The target was the killer suppression protein HigA from Alphaproteobacteria.

Target sequence: MELSFANAAIEKLCSNEREMKRRYGNDGARKLKTRLSELDAADRVGDLAAGNPHQLTGDLAGQYSLRLNGGNRLILAPVPPVPRAEDGSIAWAMVEHVMIMEIGDYHD

Starting nanobody, numbered sequentially along the chain: QVQLQESGGGLVQPGGSLRLSCAASGSIFSIAMMGWYRQAPGKQREPVAISFSNGATWYAEPVKGRFTISRDNAQNKVYLQMNSLKPEDTAVYYCWLLGGRTGRESWGQGTQVTVSS

A model of the two together, with the target as the first chain:
Amino acid sequence: MELSFANAAIEKLCSNEREMKRRYGNDGARKLKTRLSELDAADRVGDLAAGNPHQLTGDLAGQYSLRLNGGNRLILAPVPPVPRAEDGSIAWAMVEHVMIMEIGDYHD
Amino acid sequence: QVQLQESGGGLVQPGGSLRLSCAASGSIFSIAMMGWYRQAPGKQREPVAISFSNGATWYAEPVKGRFTISRDNAQNKVYLQMNSLKPEDTAVYYCWLLGGRTGRESWGQGTQVTVSS
């Protein structure tokens, strides 16, 4: 699917293996590369399987999570066109373009 | 439930500028996305500009470089600065947000923008 990046720092991190290793170690860099490859290969979010893909709730409603190493997560937001269910919620399974909002340890 | 109120629409000549404002009120928690859609006569409602909670922005191709979205998270407001307006920008502009506990979208009533010589 199409990927966008929230800022230049995230884009650099996602395109630079040395930067990934510096931030997350060898294991974390491998996991991040794998998640990015899975995102790139999938047609839509509904096709994702690895990393416990799920929509976030509460204060993070409207965003989506993929697991990395340890407590680290890849946080996504939908980029237009945003498919919607009849109740006005995001039809995440049909989302074809995501923005990588954050990469890090999110507890809440 | 969230209520959205737009303001700042009007009639302007080609090349002119307008600034739209939108205030969100009601039961507001974290807002992941706020922004603007527009609907021209006989066309489908389309996204124009979106502000994400982390400060990132998205613009539709026809408005890139001419429109600027900004967001005041403390007051739950979003603004659209529209410069170099063209007749093709004539539409009803709707404030939109996605957020709260359920991640549901909310729409304003719309404000008319007319670009005409």

All structures and binding effects here were computed, not measured, and may be mistaken.

## Design 1

The model suggested that Ala32→Leu + Gly100→Thr + Arg101→Ser left affinity about where it was. Leu32 settled against target Gly62 and Gln63, and Thr100 against target Ala61, which Ser101 only grazed. The binder shifted and lost contact with target Asp59 and Ile90, perhaps cancelling those gains. The starting nanobody remained the parent sequence.

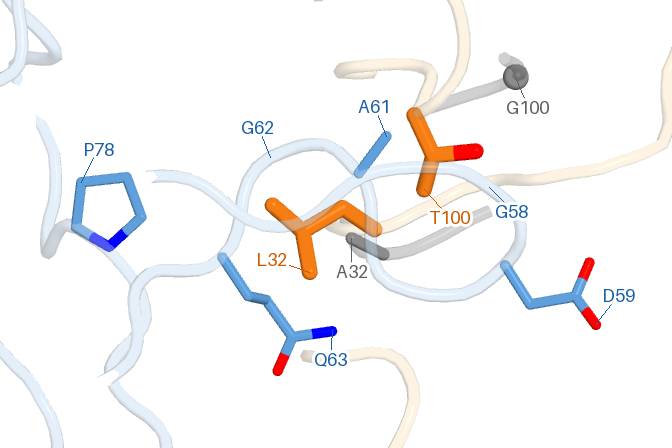
Ala32→Leu + Gly100→Thr near target Ala61, Gly62 and Gln63, with old side chains gray, new ones orange and target residues blue. These views use one predicted model apiece and draw its polar contacts as dashes; only those that persist from model to model count as bonds in the text.

## Design 2

Phe29→Val + Gly100→Arg was predicted to be highly detrimental to binding. The original residues only brushed target Gly58, Asp59 and Ala61, and the variant could not be placed reliably, so contacts did not explain the loss.

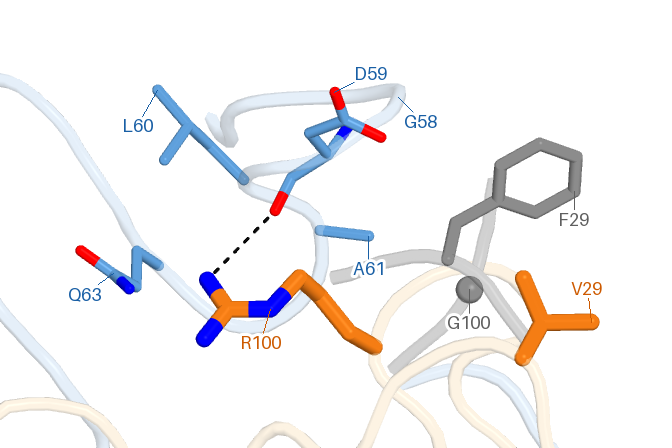
Phe29→Val + Gly100→Arg near target Gly58, Asp59 and Ala61.

## Design 3

The Phe52→Gly + Arg101→Gly variant was modelled to bind far less strongly than the parent sequence, with no dependable pose. Phe52 in CDR2 had rested on target Ala77, Met99 and Met101, whereas binder Arg101 hardly reached the target. Uncovering that hydrophobic patch was a plausible cause.

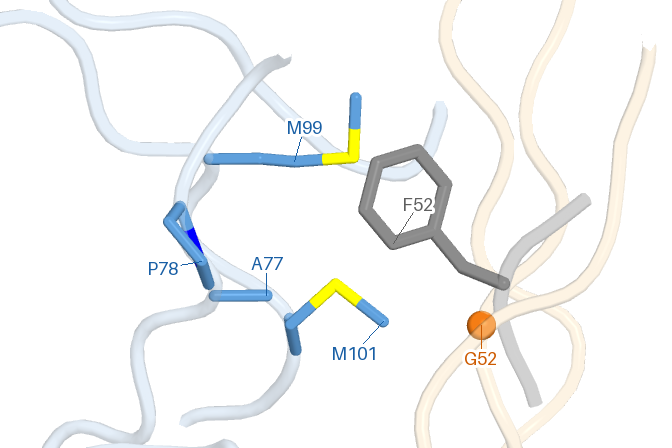
Phe52→Gly beside target Ala77, Met99 and Met101.

## Design 4

With Gly100→Leu + Glu105→Leu, we saw much looser predicted binding and no settled pose. Glu105 in CDR3 had formed a salt bridge with target Arg84 and a backbone hydrogen bond with target Gly88. Leucine cannot supply that charge, although bulk at binder position 100 may also have mattered.

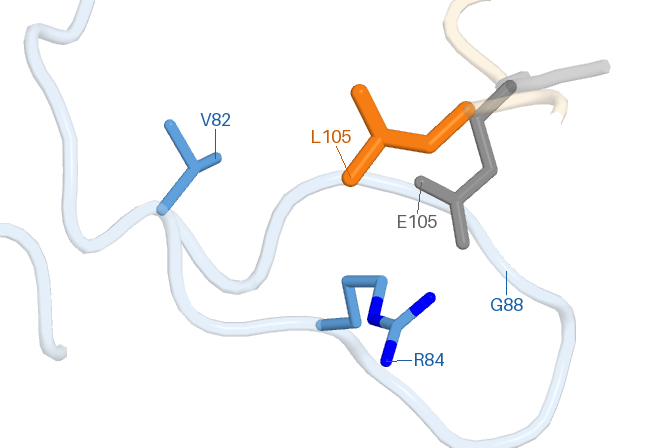
Glu105→Leu beside target Val82, Arg84 and Gly88.

## Design 5

Incorporating Asn54→Trp + Ala56→Trp sharply reduced computed affinity and left the pose uncertain. Asn54 had hydrogen-bonded to the backbone of target Met101, and Ala56 had fitted against target Ala6 and Met99. Two indole rings were probably too large there.

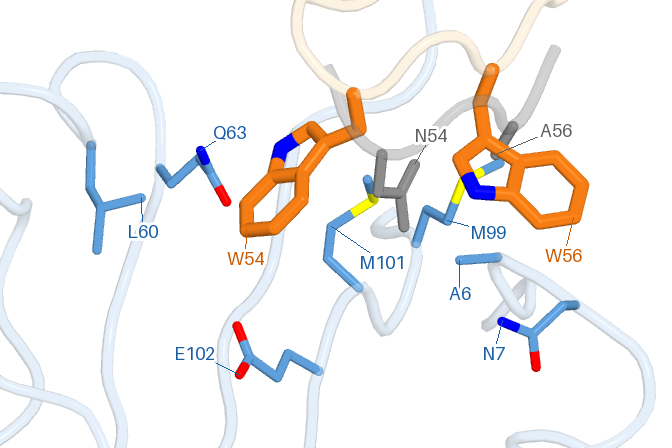
Asn54→Trp + Ala56→Trp near target Ala6, Met99 and Met101.

## Design 6

The model suggested that Phe52→Gln + Ser53→Asn left affinity far lower, and it found no convincing pose. Ser53 had only skimmed target Gln63 and Met101, so the likelier cause was trading the ring on the hydrophobic patch for a polar amide.

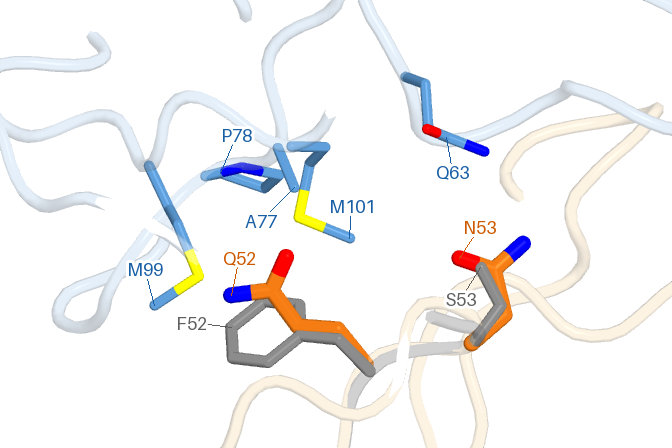
Phe52→Gln + Ser53→Asn, overlaid on the parent's pose, near target Gln63, Ala77, Met99 and Met101.

## Design 7

Ala32→Phe + Leu98→Gln + Gly103→Val was predicted to be highly beneficial, and this variant became the parent sequence. Gln98 kept leucine's contact with target Ile90, and its amide added a hydrogen bond to target Arg84. Where glycine had scarcely touched, Val103 lay against target Ala61, Gly62 and Ile90, its backbone also bonding to Arg84. Phe32 made no consistent contact, so the CDR3 pair seemed the likelier source, though neither was tested alone.

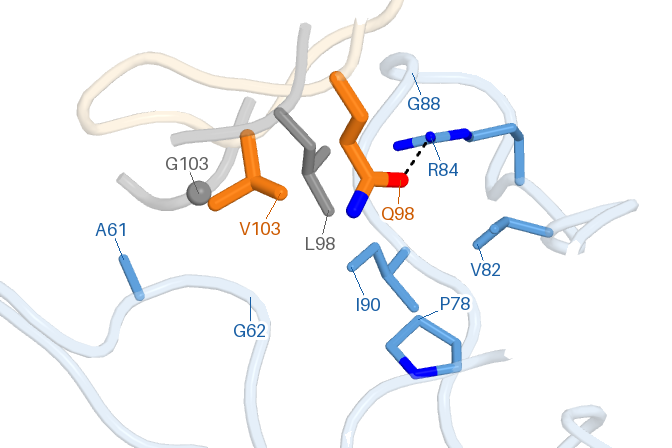
Leu98→Gln + Gly103→Val among target Ala61, Gly62, Arg84 and Ile90.

## Design 8

The Phe52→Tyr + Arg101→Lys variant was modelled to bind more strongly than the parent sequence and replaced it. Tyr52 kept the ring's contacts and added a hydrogen bond to the backbone of target Pro78, presumably through its hydroxyl. Lys101 had no lasting partner, but binder Phe32 now reached target Gly62, Pro78 and Ile90, which may also have helped.

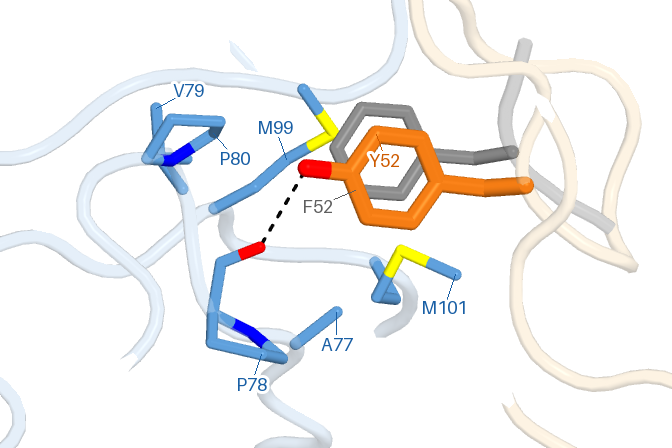
Phe52→Tyr beside target Ala77, Pro78, Met99 and Met101.

## Design 9

With Gln98→Leu + Gly99→Tyr, we saw roughly steady predicted binding, and the parent sequence stayed. Gln98, which in this parent bonded to the backbone of target Gly88 and touched target Ile90, gave way to a barely engaged leucine. Tyr99 found no partner. New binder contacts with target Pro80 and His97 may have compensated.

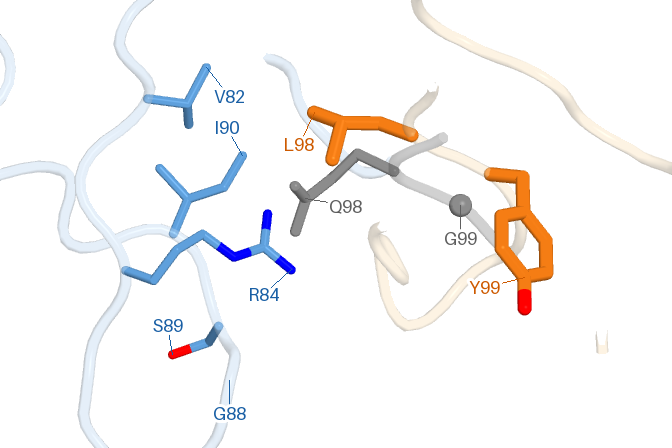
Gln98→Leu + Gly99→Tyr near target Arg84, Gly88 and Ile90.

## Design 10

Incorporating Asn54→Glu + Arg104→Gln reduced computed affinity. Glu54 lost asparagine's hydrogen bond and packing with target Met101. Gln104 still bonded to the backbone of target Asp87 but, being neutral, gave up arginine's salt bridge to it. Either loss could have been responsible.

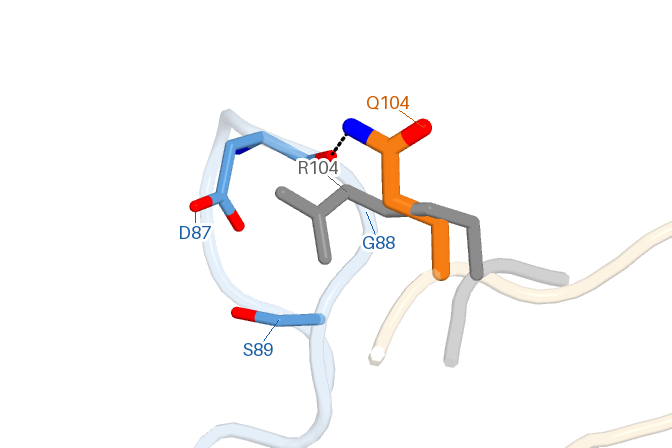
Arg104→Gln beside target Asp87, Gly88 and Ser89.

## Design 11

The model suggested that Phe29→Ser + Gly99→Asp left affinity higher than before, and both replacements joined the parent sequence. Neither position held a stable target contact before or after, so any effect was probably indirect. Binder Phe32 moved onto target Met101, while binder Met33 and Tyr37 gained contact with target Pro80.

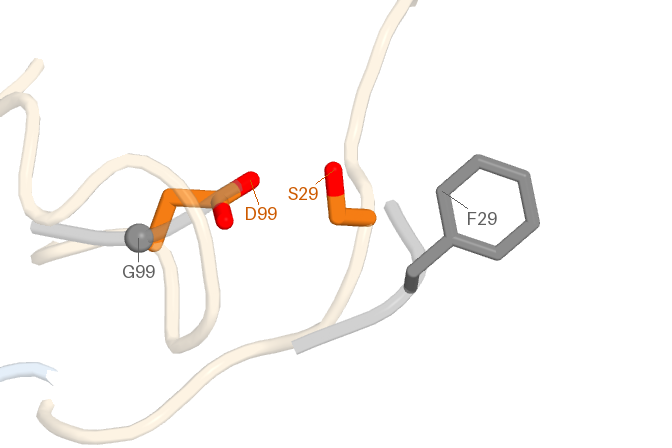
Phe29→Ser + Gly99→Asp, with no target residue close enough to draw.

## Design 12

Thr57→Ser + Val103→Glu + Arg104→Pro was predicted to be strongly detrimental. Glu103 kept the backbone bond to target Arg84 but lost valine's nonpolar contacts with target Ala61 and Ile90. Pro104, which cannot donate hydrogen bonds, lost those to the backbone of target Asp87 and Gly88. Binder position 57 stayed peripheral and probably mattered less.

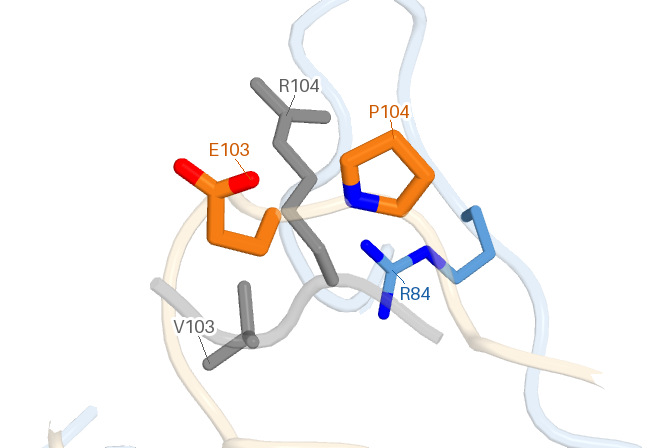
Val103→Glu + Arg104→Pro near target Arg84, with the old binder overlaid on the new pose.

## Design 13

The Gln98→Glu + Val103→Gly variant was modelled to bind far less strongly than the parent sequence. Glu98 turned a hydrogen bond with target Arg84 into a salt bridge and touched target Ile90, but Gly103 surrendered valine's packing and backbone bond. The new charge pair apparently could not make up for that.

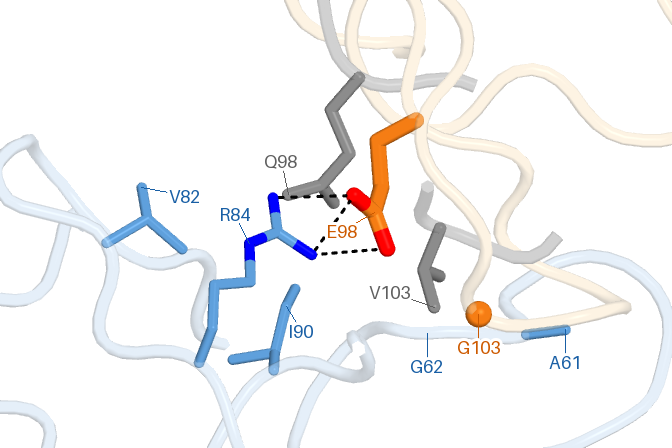
Gln98→Glu + Val103→Gly among target Ala61, Arg84 and Ile90.

## Design 14

With Gln98→Glu + Lys101→Arg + Val103→Gly, we saw looser predicted binding. Glu98 and Gly103 behaved as in the previous design, while Arg101 exchanged lysine's salt bridge to target Asp59 for contact with target Gly58. The drop was smaller with arginine included, suggesting that this salt bridge was dispensable in that setting.

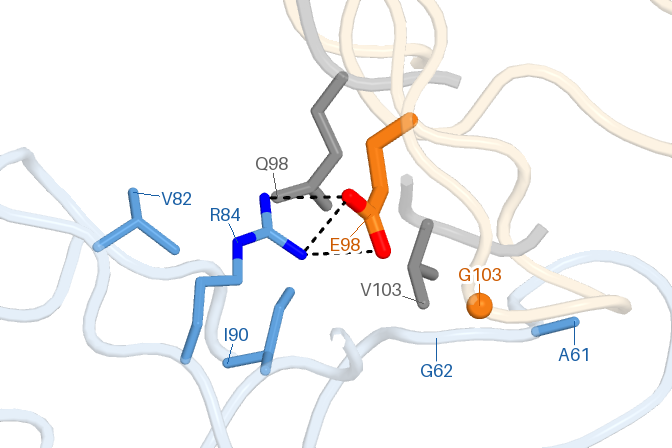
Gln98→Glu + Val103→Gly near target Ala61, Gly62, Arg84 and Ile90.

## Design 15

Incorporating Gln98→Pro + Arg104→Tyr greatly reduced computed affinity. Pro98 touched target Ile90 but lost the hydrogen bond to target Arg84, and Tyr104 let go of target Asp87 and Gly88. The binder shifted, plausibly because CDR3 had lost two polar attachments at once.

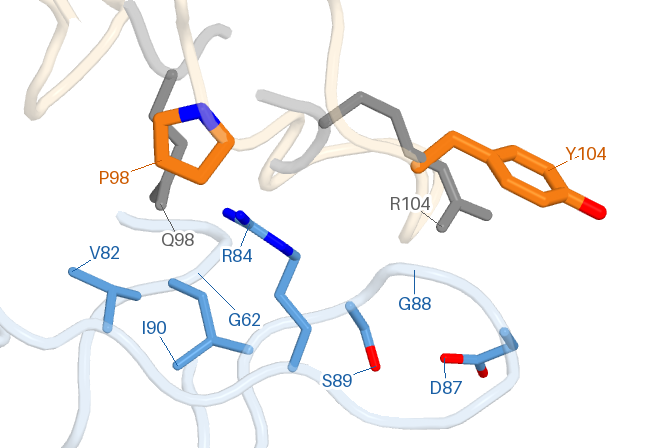
Gln98→Pro + Arg104→Tyr near target Arg84, Asp87, Gly88 and Ile90.

## Design 16

The model suggested that Met33→Ser + Tyr52→Phe left affinity lower than before. The shorter Ser33 no longer reached target Pro80. Phe52 stayed on target Met99 and Met101 but lost target Ala77 and, lacking a hydroxyl, the bond to target Pro78. Both replacements may have contributed.

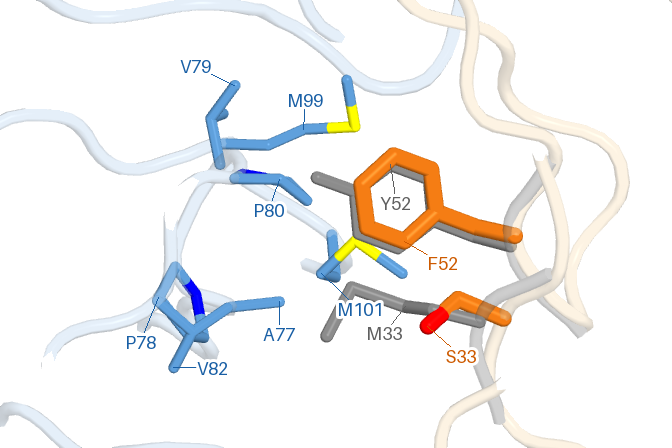
Met33→Ser + Tyr52→Phe near target Pro78, Pro80, Met99 and Met101.

## Design 17

Phe32→Ala + Tyr52→Phe + Gln98→Leu, which restored three starting residues, was predicted to be severely detrimental. Ala32 lost the ring's contacts with target Gln63, Ala77 and Met101, while Phe52 and Leu98 lost hydrogen bonds to target Pro78 and Arg84, respectively. Binder Arg104 also released its backbone partners, so the cost was probably shared.

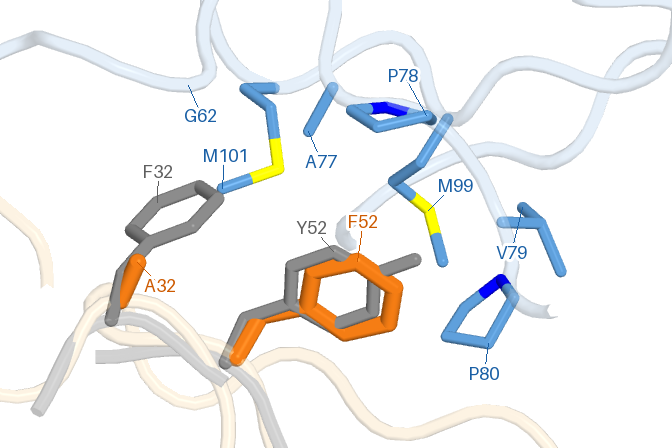
Phe32→Ala + Tyr52→Phe near target Ala77, Pro78 and Met101.

## What the predictions favored

Design 11 was the best overall, with a confidently modelled interface and far stronger predicted binding than the start. It carried Phe29→Ser + Ala32→Phe + Phe52→Tyr + Leu98→Gln + Gly99→Asp + Arg101→Lys + Gly103→Val.

Final sequence: QVQLQESGGGLVQPGGSLRLSCAASGSISSIFMMGWYRQAPGKQREPVAISYSNGATWYAEPVKGRFTISRDNAQNKVYLQMNSLKPEDTAVYYCWLQDGKTVRESWGQGTQVTVSS

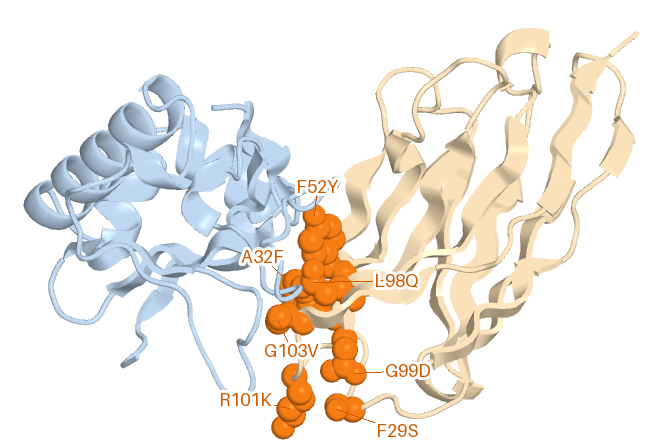
The final complex, with the target pale blue, the binder pale orange and side chains that differ from the start as orange spheres.

On the target's Ala77, Met99 and Met101 patch, the predictions favored aromatic binder residues: Phe32 and a ring at 52, preferably tyrosine for its extra hydrogen bond, beside compact Asn54 and Ala56. Around target Pro80, they favored the largely nonpolar cover of binder Met33, Tyr37, Pro47, Ile50 and Trp96.

Along the target loop from Arg84 to Ile90, they favored a small hydrophobic residue at binder position 103, arginine at 104 and glutamate at 105. Binder Gln98 added a hydrogen bond but appeared replaceable in one setting.

Because replacements came in groups, individual costs remained inferences. The predictions disfavored designs that removed the binder's ring at 52, crowded 54 and 56, put glycine or glutamate at 103, or gave up the charged side chains at 104 or 105.